# Designing a minibinder for prefoldin subunit 2

How can a small protein grip both a β-strand and the helices beside it? At this site on Hanseniaspora prefoldin subunit 2, backbone groups, nonpolar side chains and charges lie close together, and a binder must compensate each for any water it displaces.

Target sequence: MSAAQFQQKYEVMQQVESRLQNFKKEHEETTLVLNQIEDIRKTKENQKDFDQRKCYRSVGGSLVETTAGEVIPHLNEKLEKLTVLVSELQRDYDELSEEIRQDAIEFQKKNQK

Starting minibinder, 67 residues: GPQFVLIDEGSDGTVTELYIDGVRADIRRQIRRDDSLTVEARLRGRRVTVTLRREDDRTVVTVEERQ

Modelled complex:
């Protein structure tokens, strides 16, 4: 493996890591919001009235009107999609990381005397 | 910026409860204008201003945080 090929693979791994961290952060933030909505629901005890509560969620940098009853299924669906994306990117990262580790070992063996 | 704002209103249109990303804000005052409502509140000890502005057939919400 050439030094250029090694560097290219490393750059791809860095890009995968960046995307992975971004989706992990989004998953964590979305989970926090959903948990906090559920805590508010418990405090109010009236689930029917809660579902009609006016809410605003971020869409393209703007807060857009919706209801609590509509936003909860939306956030759950978002979490399901993020879970799949994170799992796929984690697998990609792990595979690249192991490939780079093995390449580095082979390079070191060739250059030792 | 905040990802989620929950607002509860009384029958007269005043804001009675305000949550920003699930954290309850302490409402200090409300200023109503023709096309907007401005809510001054504290969130974890920091000052926040939430403005609800009616634009066409929807409401646009902005959140400003001050020190």
């Amino acid at each position: 493996m050439s030094a250029a090929q090694f560097q290219q693979k490393y750059e791809v791994m860095q890009q995968v890591e960046s995307r992975l961290q971004n989706f992990k952060k989004e998953h964590e933030e979305t989970t926090l919001v959903l948990n906090q909505i559920e805590d508010i629901r418990k405090t109010k005890e009236n689930q029917k009235d809660f579902d009609q509560r006016k809410c605003y969620r971020s869409v393209g940098g703007s807060l857009v009107e919706t209801t609590a009853g509509e936003v909860i299924p939306h956030l759950n669906e978002k979490l399901e999609k993020l879970t799949v994306l994170v799992s796929e990117l984690q697998r990609d990262y792990d595979e690249l990381s192991e490939e780079i580790r093995q390449d580095a070992i082979e390079f070191q063996k060739k250059n030792q005397k | 910026g905040p990802q989620f704002v929950l607002i509860d209103e009384g029958s007269d249109g005043t804001v009675t409860e305000l949550y920003i990303d699930g954290v309850r804000a302490d409402i200090r005052r409300q200023i109503r204008r023709d096309d907007s409502l401005t809510v001054e509140a504290r969130l974890r000890g920091r000052r926040v201003t939430v403005t609800l502005r009616r634009e066409d057939d929807r409401t646009v919400v902005t959140v400003e945080e001050r020190q």

Every structure here is modeled, and every verdict on binding is a prediction from that model, not a measurement. Each design is compared with the baseline, the best design so far.

## V5→I/R58→L

Problem: What follows from enlarging a valine in the binder's first strand and removing a charge from its sixth?

Solution: The ranking is essentially unchanged. I5 keeps valine's backbone hydrogen bond to target Y56 but loses its packing against target Y56 and L63. Neither arginine nor leucine at binder position 58 steadily engages the target.

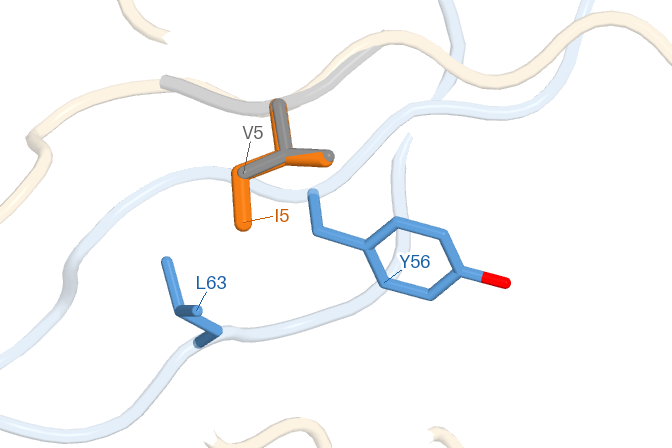
V5→I beside target Y56 and L63, with the old side chain gray, the new one orange and target residues blue. Throughout, dashed lines are the polar contacts of just the one model drawn; some don't hold up in repeat predictions, and the text doesn't count them.

## P2→H

Problem: Does histidine in place of proline matter in the binder's opening loop?

Solution: Predicted affinity stays about level. Proline only grazes target S58 and L63, and histidine finds no lasting partner, suggesting a peripheral position.

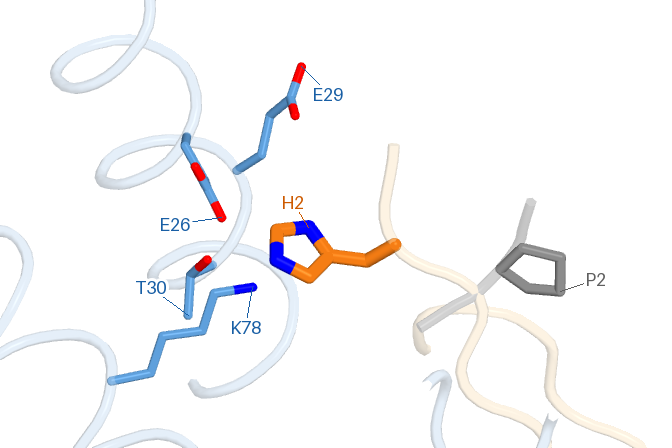
P2→H with target E26, E29, T30 and K78, the old binder overlaid on the new pose.

## I7→M

Problem: How does flexible methionine compare with branched isoleucine in the first strand?

Solution: They rank about equally. M7 gains a backbone hydrogen bond to target K54, while binder positions 7 and 59 stop resting against target Y56. Gain and loss may cancel.

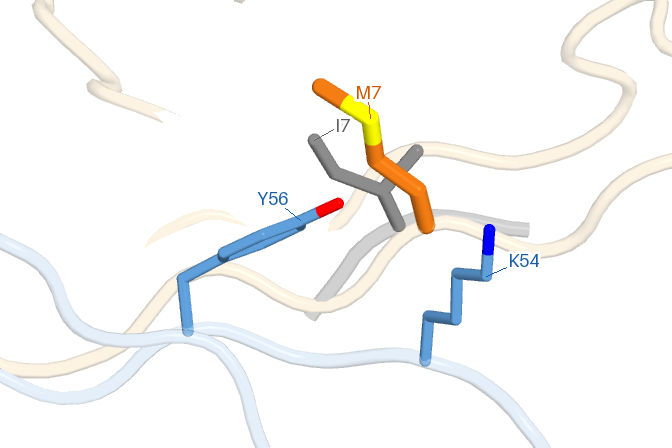
I7→M beside target K54 and Y56.

## D8→N/Y19→F

Problem: What if the first strand loses a charge and the second a hydroxyl?

Solution: Predicted binding hardly moves. N8 still lies against target R53, with a hydrogen bond replacing the salt bridge. F19 retains tyrosine's contact with target I40 and adds target Q36, so the ring appears sufficient for this packing.

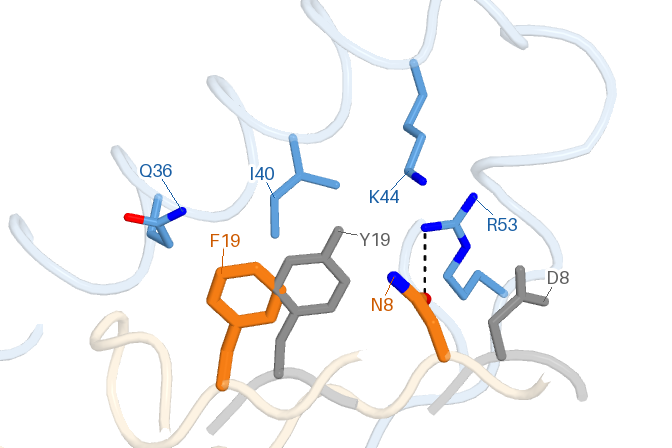
D8→N/Y19→F with target Q36, I40, K44 and R53.

## D8→N

Problem: What does the same aspartate-to-amide edit do alone?

Solution: It ranks alongside the baseline. Hydrogen bonds to target N46 and R53 replace the packing and salt bridge with R53, and binder E17 loses its bridge to target K44. Neutral polar contacts seem an adequate substitute here.

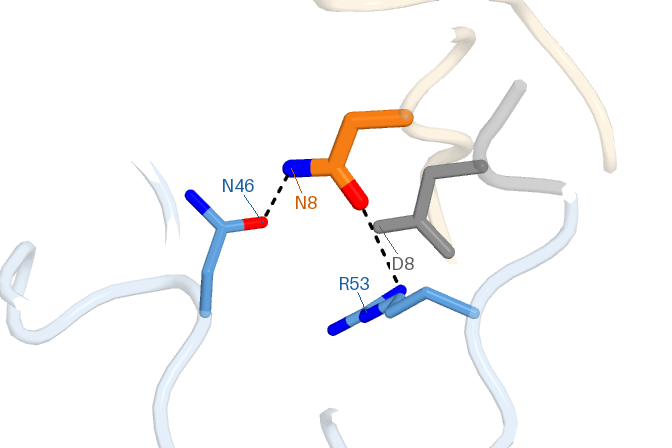
D8→N beside target N46 and R53.

## F4→V/T59→N

Problem: What comes of shrinking a first-strand aromatic while placing asparagine in the sixth strand?

Solution: The design ranks far higher, and both edits enter the baseline. Like phenylalanine, V4 meets target V33, I37 and V71, but it exchanges target C55 for L75. N59 keeps threonine's hydrogen bond to target E65 and gives up its contact with target Y56. Valine may fit better among the nonpolar helix residues, though neither edit can be credited alone.

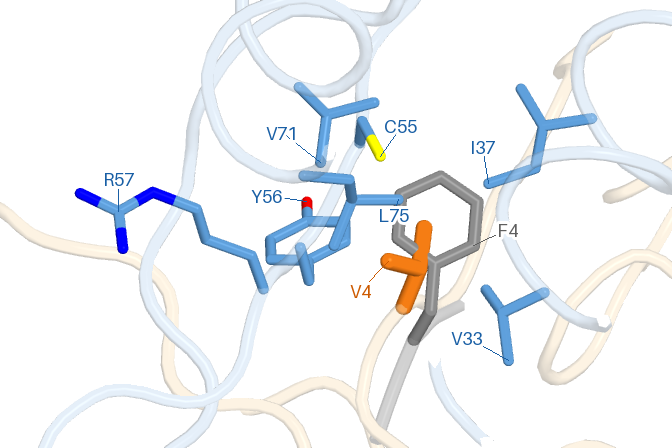
F4→V among target V33, I37, C55, V71 and L75.

## G22→T/L52→G

Problem: What if a binder loop gains a side chain while the fifth strand loses one?

Solution: Predicted affinity is far lower. Where glycine skims the target helix, T22 presses against its V33, Q36 and I37 and hydrogen-bonds to Q36. G52 loses leucine's faint contact with target Y56. Binder R58 and N59 gain contacts, but V4 leaves target L75 and E17 leaves target K44. Loop crowding or a loosened strand could be responsible.

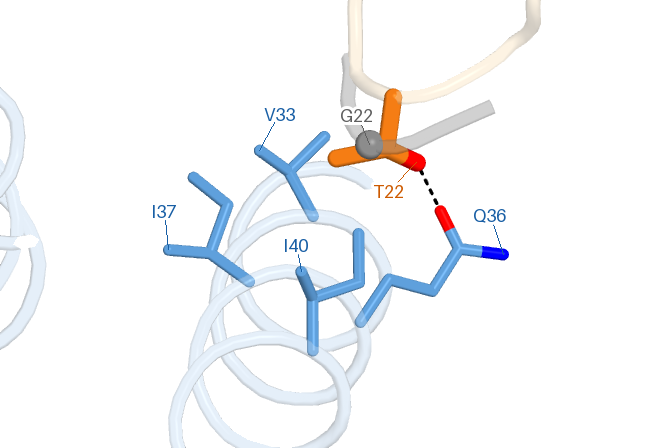
G22→T beside target V33, Q36, I37 and I40.

## Q3→F

Problem: How does an aromatic ring fare in place of the opening loop's glutamine?

Solution: It is predicted to diminish binding sharply. F3 keeps the backbone hydrogen bond to target S58 and touches target T30 and V33, but cannot reproduce glutamine's hydrogen bonds to target T30 and K78. Those bonds probably matter, although binder V4 also loses target L75.

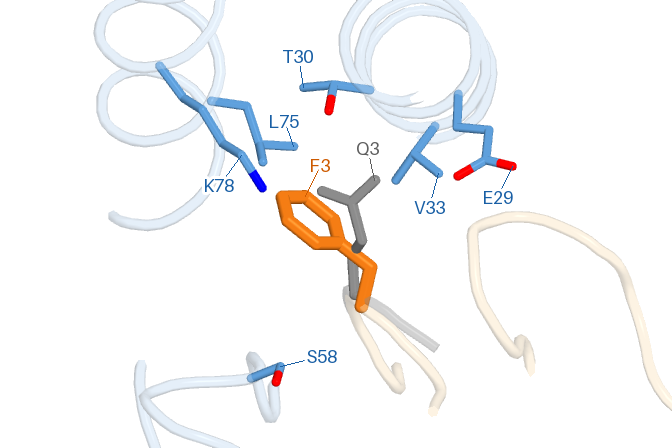
Q3→F with target T30, V33, S58 and K78.

## G22→F

Problem: What happens when the loop glycine alone becomes phenylalanine?

Solution: The design ranks far lower, and the model cannot settle on a reliable binding arrangement. Glycine lies close to target Q36, I37 and I40, so there may be little room for a side chain, or the loop may need glycine's backbone freedom.

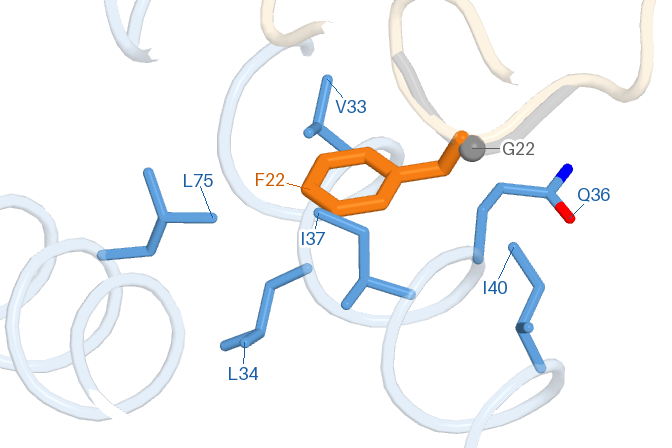
G22→F overlaid on the baseline pose, near target V33, Q36, I37 and I40.

## E9→K

Problem: What does reversing a first-strand charge do?

Solution: Predicted affinity is lower. Glutamate brushes target K54, whereas lysine brushes target R53 in a shifted pose. Binder P2 and V4 take over backbone bonding to target S58 from Q3, which also loses its bond to target K78. Repulsion from the target's positive side chains may drive the shift.

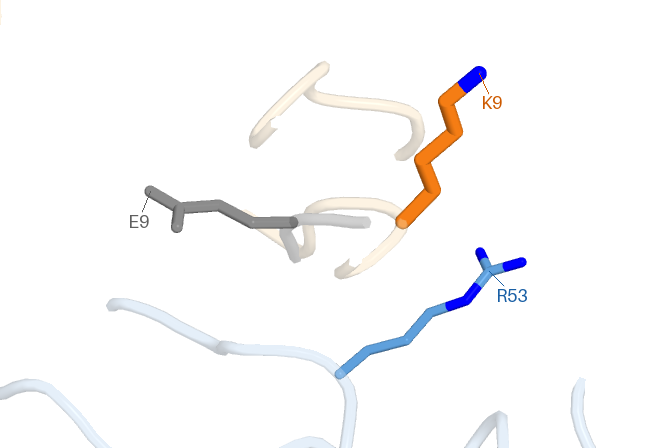
E9→K near target R53, the old binder overlaid on the new pose.

## V61→A

Problem: What is the effect of trimming a sixth-strand valine to alanine?

Solution: The edit is predicted to boost binding and joins the baseline. A61 preserves valine's contacts with target Y56 and L63 and adds a backbone hydrogen bond to L63. Binder V5 moves from target L63 to Y56, while L6 and I7 gain packing against target R53 and K54, respectively. A smaller side chain plausibly lets the strands sit closer.

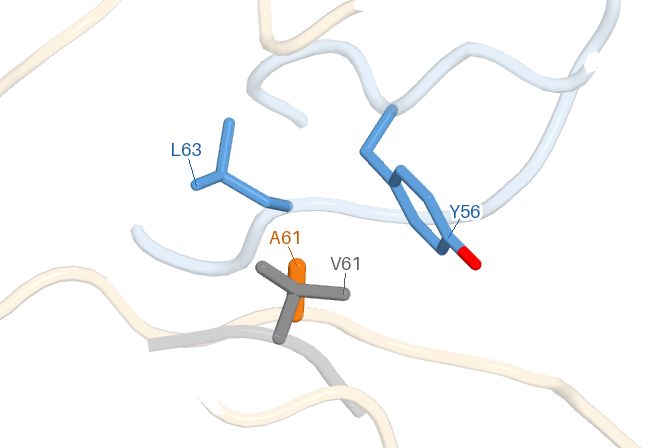
V61→A beside target Y56 and L63.

## E9→W/D21→W

Problem: How do tryptophans compare with acids in the first strand and a loop?

Solution: They rank far lower. In this baseline E9 forms a salt bridge with target K54, whereas W9 has no consistent partner. W21 meets target E29 instead of aspartate's partner, V33. Despite some gains nearby, binder V4 loses target I37 and V71. Either edit could carry the cost.

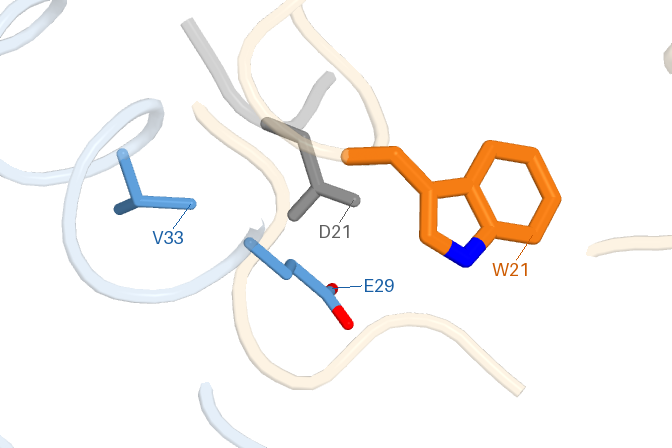
D21→W with target E29 and V33.

## I7→Q/D21→I

Problem: What if a first-strand position turns polar and the loop aspartate turns nonpolar?

Solution: Predicted affinity is much lower. Q7 retains isoleucine's contacts with target K54 and Y56, but I21 only skims target V33 and Q36, where aspartate rests against V33. Binder Q3 loses target T30, and V4 loses target V71. The hold on the helices seems disturbed, though the edits' effects cannot be separated.

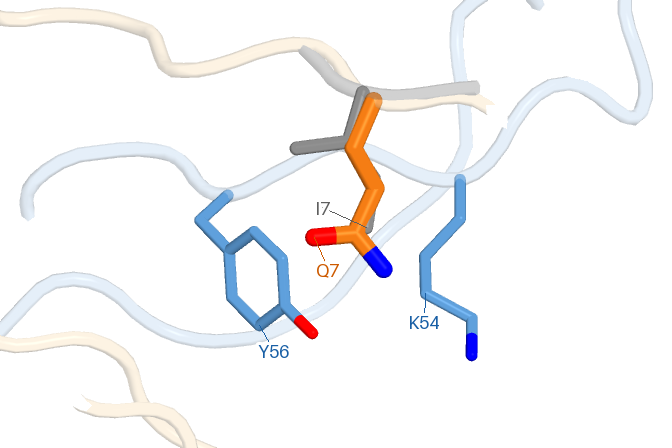
I7→Q beside target K54 and Y56.

## A61→L

Problem: How does leucine compare with the sixth strand's alanine?

Solution: Leucine ranks lower. It keeps the packing against target Y56 and L63 and the backbone bond to L63, but binder V5 loses Y56. Since valine also trails alanine, small size probably matters beyond that hydrogen bond.

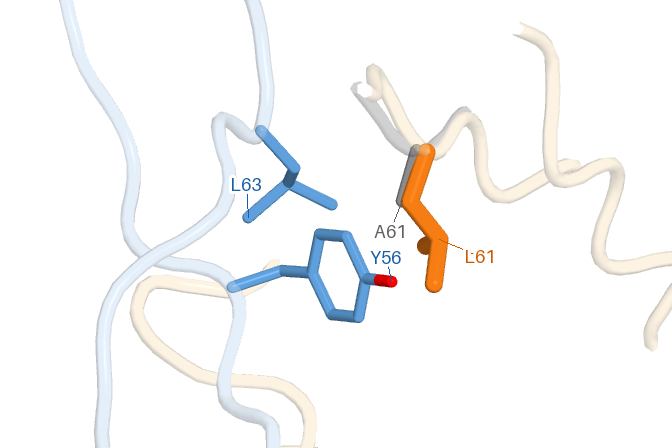
A61→L beside target Y56 and L63.

## L6→W

Problem: What follows from enlarging the first strand's leucine to tryptophan?

Solution: The edit is predicted to diminish binding. W6 adds target I40 and A68 to leucine's partners F50, R53 and C55. However, binder Q3, V4 and V5 lose packing against target T30, V71 and Y56, respectively. The large ring may gain its contacts at its neighbors' expense.

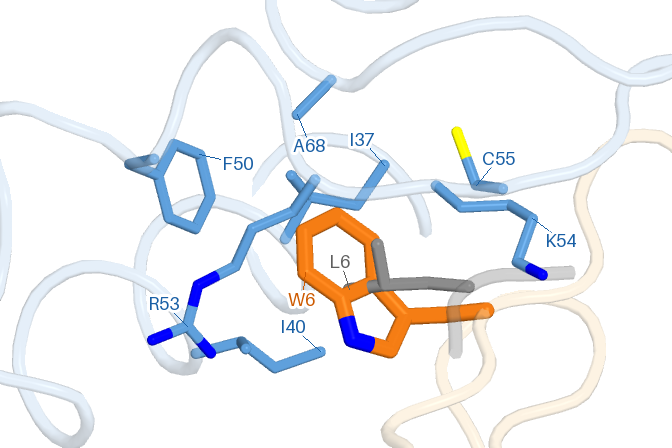
L6→W among target I40, F50, R53, C55 and A68.

## L6→F/R58→I

Problem: What about phenylalanine there, together with isoleucine in the sixth strand?

Solution: This pair ranks lower. F6 keeps target F50 and C55 but loses R53, and I58 makes only glancing contact with target V64, where arginine lies against it. Binder V5, D8 and E9 also lose packing. An aromatic may again fit poorly, but R58→I could contribute.

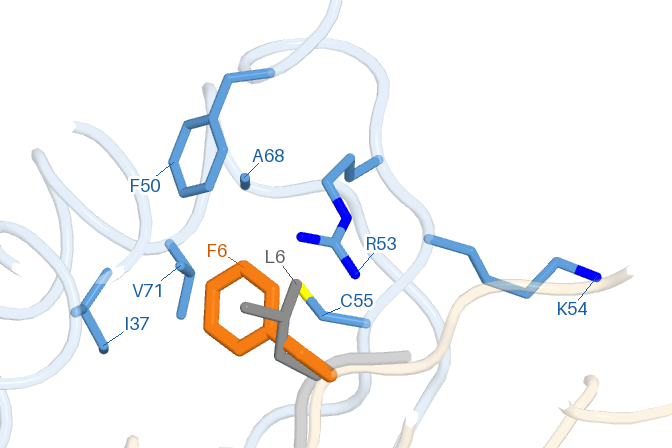
L6→F among target F50, R53, K54 and C55.

## E9→Q/R58→K

Problem: What results from neutralizing the first-strand glutamate and swapping the sixth-strand arginine for lysine?

Solution: Predicted affinity is about the same, so the baseline stands. Q9 replaces the salt bridge and packing at target K54 with a hydrogen bond, and K58 maintains contact with target V64. A polar partner for K54 may be enough.

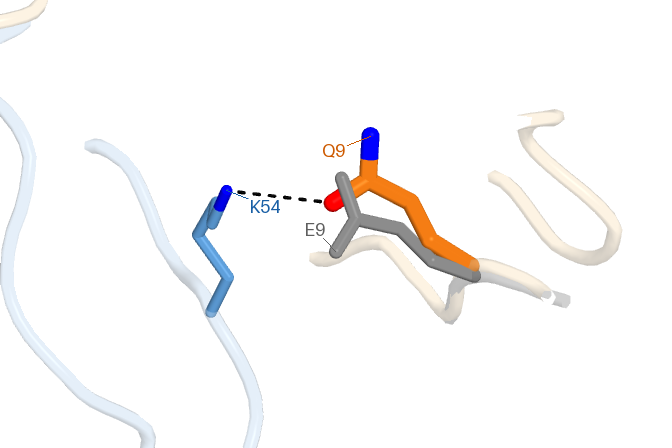
E9→Q beside target K54.

## What this target wants

The best design carries F4→V/T59→N/V61→A and ranks far higher than the start, with a confidently predicted interface.

Final sequence: GPQVVLIDEGSDGTVTELYIDGVRADIRRQIRRDDSLTVEARLRGRRVTVTLRREDDRNVATVEERQ

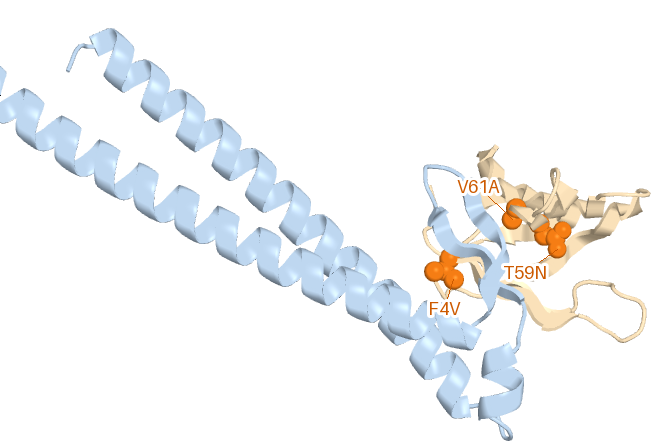
The final complex, with the target pale blue, the binder pale orange and side chains that differ from the start as orange spheres.

The predictions favor backbone pairing along two stretches: binder Q3, V5 and I7 with target S58, Y56 and K54, and binder N59 and A61 with target E65 and L63.

Around this framework, they favor modest nonpolar side chains on the binder: alanine at 61, leucine at 6 and valine at 4 against the helices, the last introduced only alongside N59. Position 3 appears to need a hydrogen-bonding side chain such as glutamine. Binder D8, E9 and E17 complement the target's positive K44, R53 and K54, although amides at 8 or 9 seem tolerated.

The predictions argue against positive charge at binder position 9, aromatics at 3 or 6, larger side chains at 61, and replacing G22. Hydrophobic replacements for D21 also look unfavorable, though they appear only in paired edits. Added bulk that unseats neighboring contacts is best avoided.